Student: The site on this target, a DUF3892 domain-containing protein from a Thermoplasmatota archaeon, includes an unusual landmark: the phenylalanine that ends the chain.

The target sequence is MLEDTLENIDYFVSAVKYDISDTKIKRVTTHEKKDQYGVGNPYEEAREDLVENIKKGAVYYTLVKNSDGEFDYNVGKKIEMIEVDGEDFLRTDSKEMNEDFLEDLQKINRLDF

The starting antibody Fv is VH: EVQLQQSGAELVKPGASVKLSCTASGFDFTVTKFHWVKQRPEKGLEWIGRILPLLGNTKYDPKFQDKATITADTSSNTAYLQLSSLTSEDTAVYYCAGENHTDGVYWGQGTTLTVSS VL: DIQMTQSPASLSASVGETVTITCRASGNIDDDLAWYQQKQGKSPQLLVYNADNLLDGVPSRFSGSGSGTQYSLKINSLQPEDFGSYYCQHNYGYIATFGGGTKLEIK

The two are predicted to dock like this:
Amino acid sequence: MLEDTLENIDYFVSAVKYDISDTKIKRVTTHEKKDQYGVGNPYEEAREDLVENIKKGAVYYTLVKNSDGEFDYNVGKKIEMIEVDGEDFLRTDSKEMNEDFLEDLQKINRLDF
Amino acid sequence: EVQLQQSGAELVKPGASVKLSCTASGFDFTVTKFHWVKQRPEKGLEWIGRILPLLGNTKYDPKFQDKATITADTSSNTAYLQLSSLTSEDTAVYYCAGENHTDGVYWGQGTTLTVSS
Amino acid sequence: DIQMTQSPASLSASVGETVTITCRASGNIDDDLAWYQQKQGKSPQLLVYNADNLLDGVPSRFSGSGSGTQYSLKINSLQPEDFGSYYCQHNYGYIATFGGGTKLEIK
């Protein structure tokens, strides 16, 4: 059963940058899932592209740092699109709120074009 | 070592098309966004668009949407800019710039395009 | 689309002076602003990203500031190697846009 979850994942998200109001994602750090256990090199993905890919059926999960580990990330939660008042939001907690929210991800702090 | 090598200068006639290339080495091509930038002296820098090879998706400045086509070939680690229906307004230096998470932003050396009768 | 208005278009200054170049966006760009330097015949080089973060290796006499729609690049104690063209650039809304540029010349 739960092997189906891993086999159905297309992408992982390891970090997020929100807009100045902290209510909408600006961009994420995304990785292609390479094989059953592989994680590709990171790239920056705009919210618009993330939404478009989810609408086309792509499956995204978060990668969350171990709380005590100095190791790897763990596979986190599915990023789902939730509609509230006619607008789409990206969340991992399935709450109906007028905000994007990806649980337990570190914030992006790096150079961008 | 990260490098972006652009194709050589082009002299072409009005009405023709041209395809400029930008070959990358020293980083993962598929997760690098490749941007194209036009520079005419009186206009400064103009962003044309970009491609992310992994997804094959492109974005363009509306001014270039009917002029430019950006593609990528992962087998040769090369991004391309095709310009159609050339006029004297297309005479410029064209830069590629590569952007990725690991290596930051790197620029090619530029390709001079001259459109002349 | 968010337009960038960069001023001044040209600027003459002497070595040792302090200059300020400004960019105004037609809408809030949320600090998604970079500053580039371009010397004659060379590719652009990044100086500042996210409005006020200096790229490693850029001299500390350069500084970026601003927020919302108003941004500035300040160059203290100009050196001979600082003359050239400067461009601001935003990438807000998934489309990059450069300002019109500022040519900084020796007086």

I use HC and LC for the binder's heavy and light chains, each numbered sequentially. Unprefixed contact residues belong to the target. What surrounds that phenylalanine?

Tutor: F113 starts out against HC H35, A97, E99, V105 and W107, and LC N91. Elsewhere the target offers aromatic Y11 and Y43, acidic D49, and basic K17 and K26. All structures and binding effects here are computed estimates, untested by experiment.

Student: In the first step, does the HC L54→A, HC H101→D variant lose predicted affinity?

Tutor: Yes, a great deal. HC L54 lies against E32 and Y43, while HC H101 touches P42 and hydrogen-bonds to E44 and R110. The variant has no reliable pose. Lost packing or an acid near E44 could be responsible.

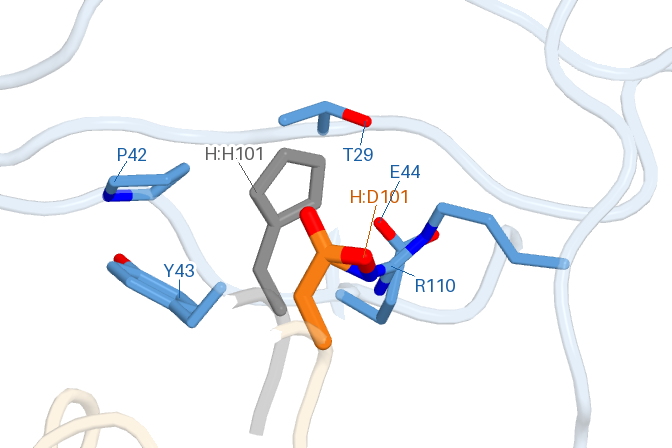
HC H101→D near P42, E44 and R110, with the old side chain gray, the new one orange and target residues blue. Only one of the repeated predictions is pictured each time, with dashes for its possible hydrogen bonds; the discussion ignores those that don't recur across predictions.

Student: True or false: HC V31→I is predicted to bind less tightly than the parent sequence, our best so far.

Tutor: True, much less tightly. This CDR-H1 valine rests on N41 and Y43. One extra carbon leaves no dependable pose, which suggests very little spare room.

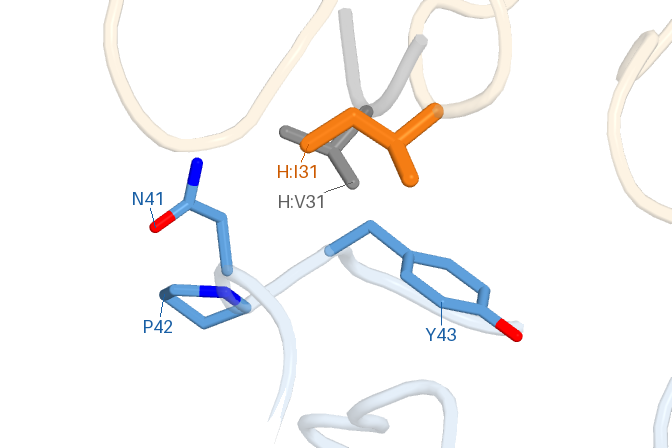
HC V31→I beside N41, P42 and Y43.

Student: Is HC V31→P with HC R50→G a predicted improvement?

Tutor: No, a large setback, again without a trustworthy pose. Proline may distort the loop by Y43, and glycine cannot replace the salt bridge from HC R50 to D49. Their effects cannot be separated.

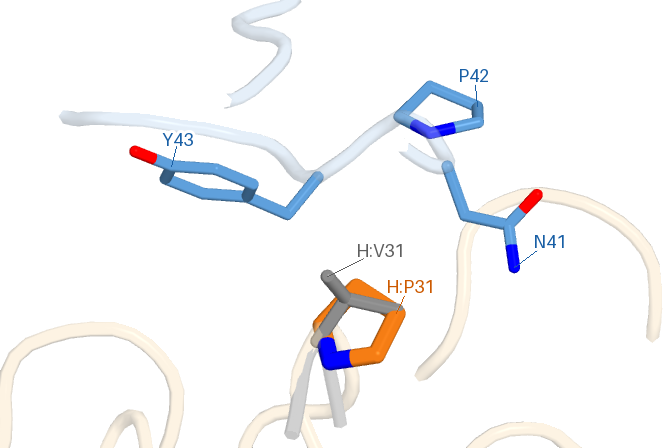
HC V31→P overlaid on the parent pose, near N41 and Y43.

Student: Does HC G104→T with LC Y94→G lose modeled affinity?

Tutor: No, it is about preserved. HC 104 only grazes L111 either way. LC 94 gives up its packing on A46 and E48, while LC A96 gains contact with F113. The tyrosine seems dispensable in this pairing, but the parent stays.

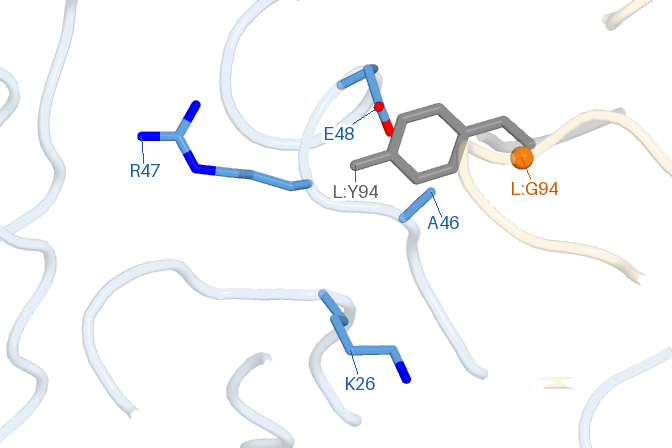
LC Y94→G near A46 and E48.

Student: True or false: HC L55→F with LC D30→K should bind less tightly.

Tutor: True, far less in the prediction, with no credible pose. HC L55 contacts Y11, and LC D30 bonds to the I20 backbone and forms a salt bridge with K26. Lysine could repel K26, or phenylalanine could crowd Y11.

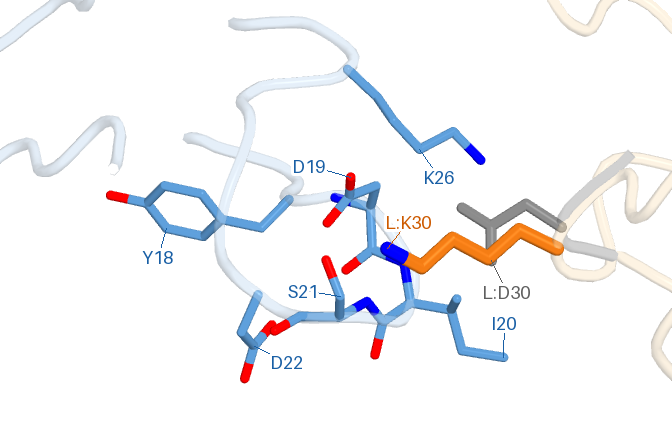
LC D30→K overlaid on the parent pose, near I20 and K26.

Student: Is HC E99→D with HC G104→D expected to improve on the parent?

Tutor: No, it falls far behind, and its pose is uncertain. In CDR-H3, HC E99 hydrogen-bonds to the F113 backbone despite lying near acidic D112. Shortening it could break that bond, while HC D104 could add unwelcome charge near the target's acidic tail.

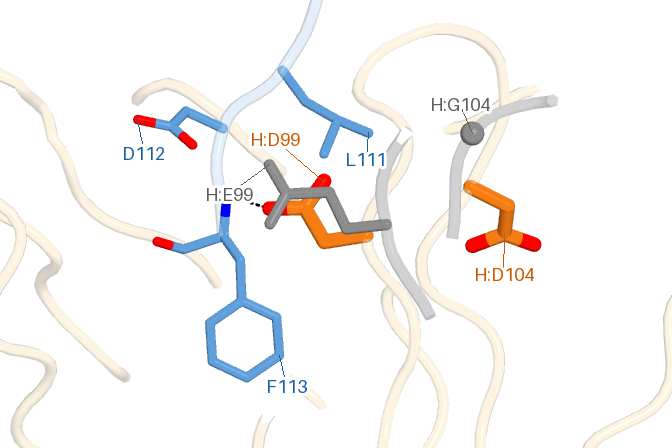
HC E99→D and HC G104→D beside L111, D112 and F113.

Student: Does HC H101→R with LC D30→R lose computed affinity?

Tutor: Yes, heavily, and no convincing pose emerges. The parent residues contact R110 and K26 respectively, so either arginine might bring positive charges together.

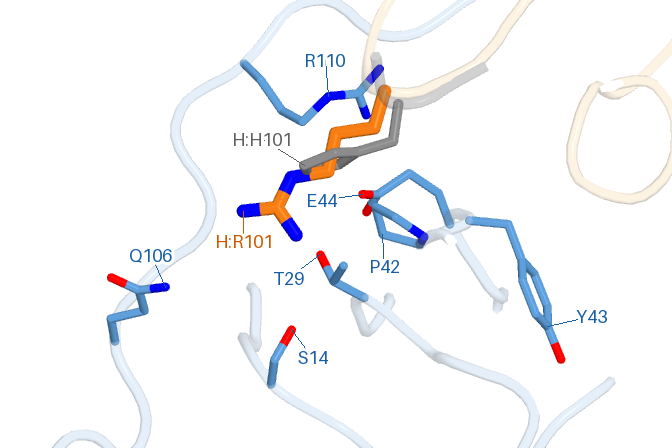
HC H101→R overlaid on the parent pose, near P42, E44 and R110.

Student: True or false: HC H35→I with HC L55→K is predicted to bind less tightly.

Tutor: False; it is predicted to bind more tightly. HC I35 keeps the histidine's contact with F113. HC K55 still lies against Y11, and adds a hydrogen bond to Y43 and a salt bridge with E45. Lysine plausibly suits this spot by combining a greasy stem with a charged tip, though either substitution could supply the gain. HC R50 also trades D49 for the F113 backbone. This becomes the parent sequence.

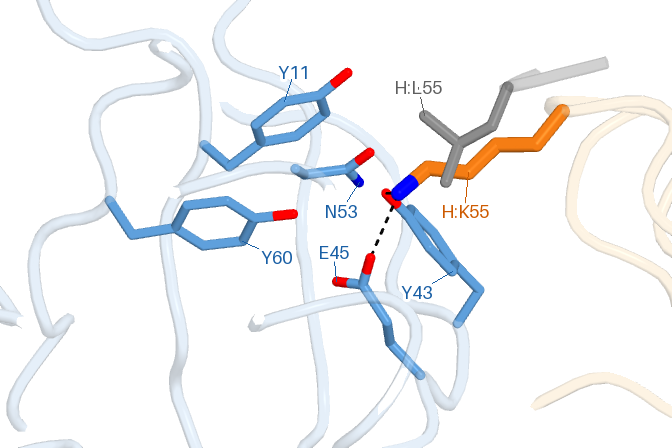
HC L55→K among Y11, Y43 and E45.

Student: Is LC Y49→N a predicted improvement?

Tutor: No, a step backward. This framework tyrosine lies against R110 and L111, whereas asparagine makes no lasting contact. HC K33 also loses its hold on E44, D112 and F113. Losing the broad ring probably outweighs the contacts gained at D49 and E52.

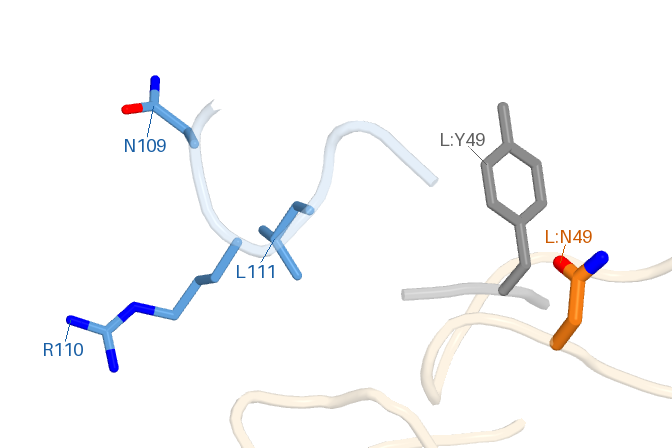
LC Y49→N near R110 and L111.

Student: Does HC H101→V lose modeled affinity?

Tutor: Yes, it does. Valine touches P42, Y43, E44 and R110, but cannot make histidine's hydrogen bonds to the last two. Packing alone appears a poor replacement between these charged residues.

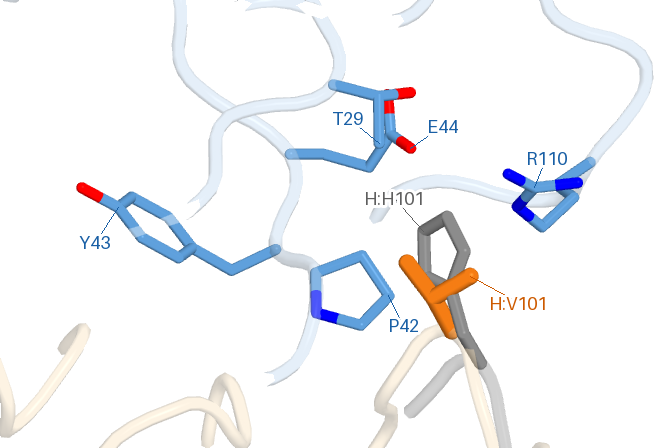
HC H101→V among P42, Y43, E44 and R110.

Student: True or false: HC E99→D with LC Y92→D should bind less tightly.

Tutor: False; predicted binding is tighter, and both are carried forward. The pose shifts. HC D99 keeps contact with F113, leaves L111 and no longer sits close to D112. LC 92 exchanges packing on K26 for a backbone hydrogen bond to R27. HC R50 regains D49, and HC N57 reaches D49 and E52. Less repulsion may help. The earlier setback with HC D99 now points toward HC D104, although the parent differs.

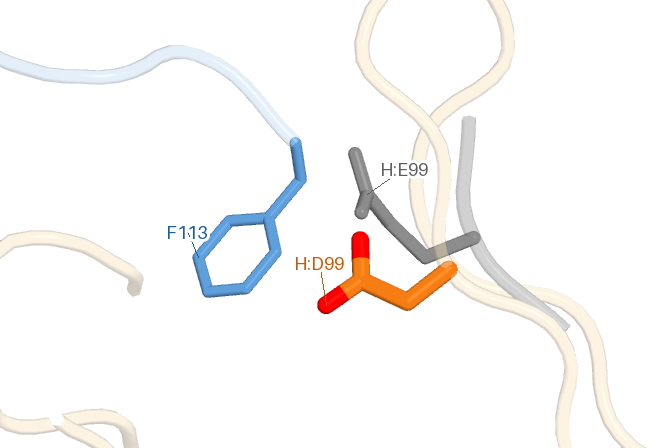
HC E99→D beside F113, with the old binder overlaid on the new pose.

Student: Is HC L52→N expected to be an improvement?

Tutor: No, roughly equal, so the parent stays. Leucine rests on Y43 and asparagine only brushes it, suggesting that this contact contributes little.

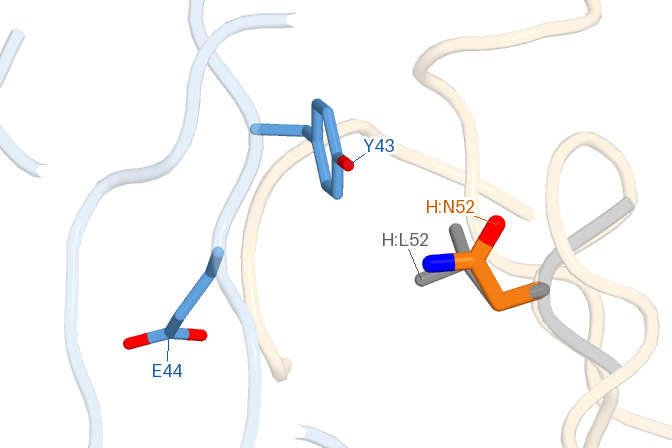
HC L52→N near Y43 and E44.

Student: Does LC N50→G lose predicted affinity?

Tutor: No, it is essentially preserved. Packing on R110 and a hydrogen bond to the L111 backbone disappear, but the binder's own backbone still bonds to R110. The side chain looks optional, and the parent is unchanged.

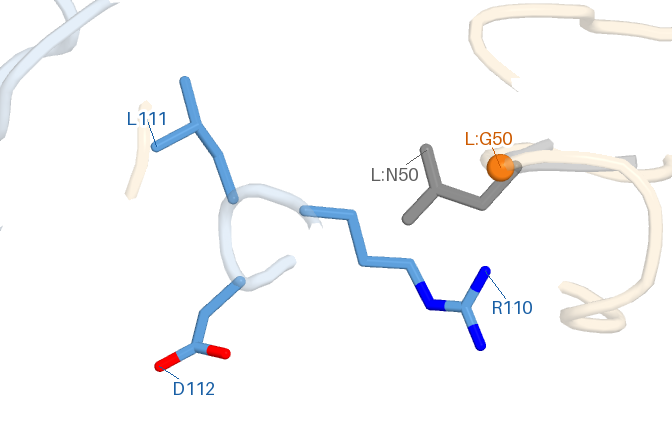
LC N50→G near R110 and L111.

Student: True or false: HC K55→L with LC D92→Y is modeled as binding less tightly.

Tutor: True, less tightly. Both restore starting residues. HC 55 touches Y11 either way, and LC 92 swaps its R27 bond for packing on K26. The pose moves, and HC N57 loses its hydrogen bonds to E52 and N53. That supports the charged pair without telling us which member matters.

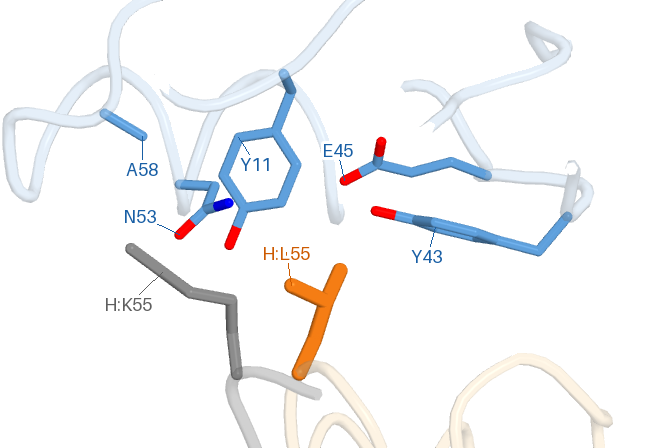
HC K55→L near Y11, Y43 and N53.

Student: Is LC N91→D a predicted improvement?

Tutor: Yes, and it joins the parent sequence. Neither residue touches the target consistently in this pose, although HC L52 moves from Y43 to D49. The contacts do not explain the gain; attraction to the basic patch around K26 is only a possibility.

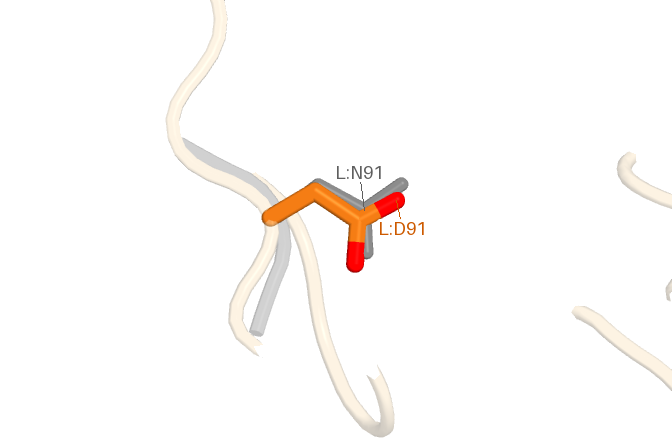
LC N91→D, with no target residue close enough to draw.

Student: Does HC V31→M with HC H101→Y lose computed affinity?

Tutor: Yes, by a wide margin. Methionine keeps Y43 but loses N41, as the pose shifts and HC D28 loses its N41 hydrogen bond. Tyrosine extends beyond P42 to Y43, R110 and the N109 backbone. Either bulkier residue may displace the binder despite those additions.

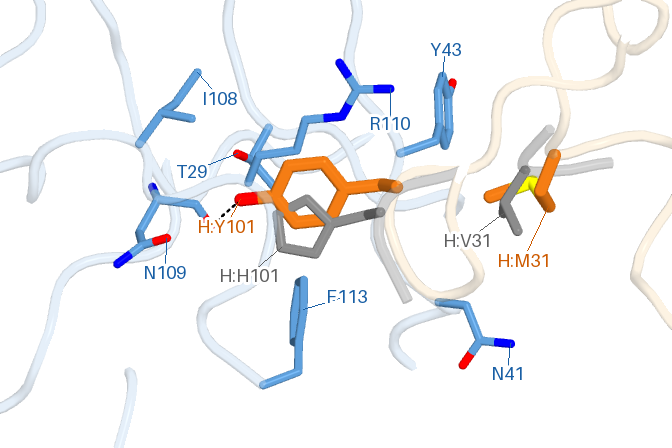
HC V31→M and HC H101→Y near N41, Y43, N109 and R110.

Student: True or false: HC R50→S is predicted to bind less tightly.

Tutor: True. The salt bridge to D49 goes, and serine finds no stable partner. HC L52 and N57 also lose D49, while HC L52 and K55 return to Y43. The arginine probably helps hold CDR-H2 against that helix.

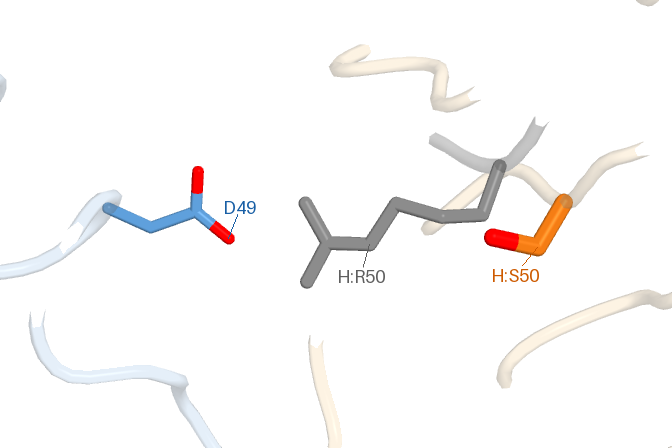
HC R50→S opposite D49.

Student: Which design comes out best overall?

Tutor: The one carrying HC H35→I, L55→K and E99→D with LC N91→D and Y92→D. Its modeled interface is confident, and it is predicted to bind far better than the start.

Its sequence is VH: EVQLQQSGAELVKPGASVKLSCTASGFDFTVTKFIWVKQRPEKGLEWIGRILPLKGNTKYDPKFQDKATITADTSSNTAYLQLSSLTSEDTAVYYCAGDNHTDGVYWGQGTTLTVSS VL: DIQMTQSPASLSASVGETVTITCRASGNIDDDLAWYQQKQGKSPQLLVYNADNLLDGVPSRFSGSGSGTQYSLKINSLQPEDFGSYYCQHDDGYIATFGGGTKLEIK

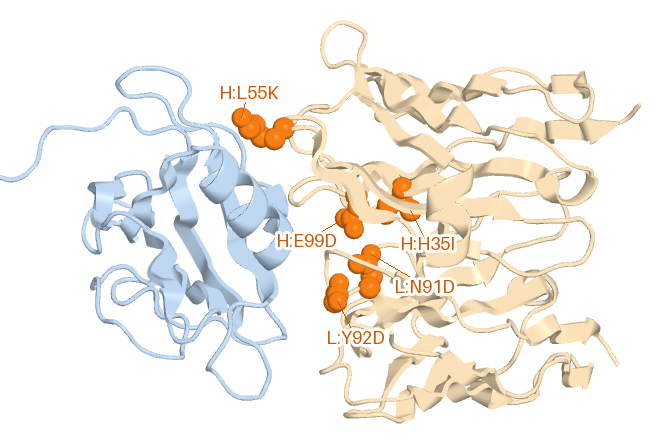
The final complex, with the target pale blue, the binder pale orange and substituted side chains as orange spheres.

Student: So what does this target want from a binder?

Tutor: The predictions favor complementary charges around a snug center. Facing the helix, they favor arginine at HC 50 for D49, asparagine at HC 57 bonding to E52 and N53, and lysine at HC 55 against Y11 and N53. Facing K17, K26 and R27, they favor aspartates at LC 30, 32 and 92, with another just out of contact at LC 91. Some of these preferences rest only on paired substitutions or contacts.

Around N41, P42 and Y43, they favor compact valine at HC 31 and histidine at HC 101, with HC L54 covering Y11, E32 and Y43. LC 49 does better as tyrosine than asparagine, while HC 52 and LC 50 tolerate change. F113, so prominent at the start, is not among the final design's main contacts.

The predictions argue against enlarging HC 31, replacing the HC 101 histidine, shortening HC 50 and, more tentatively, putting positive charge at LC 30.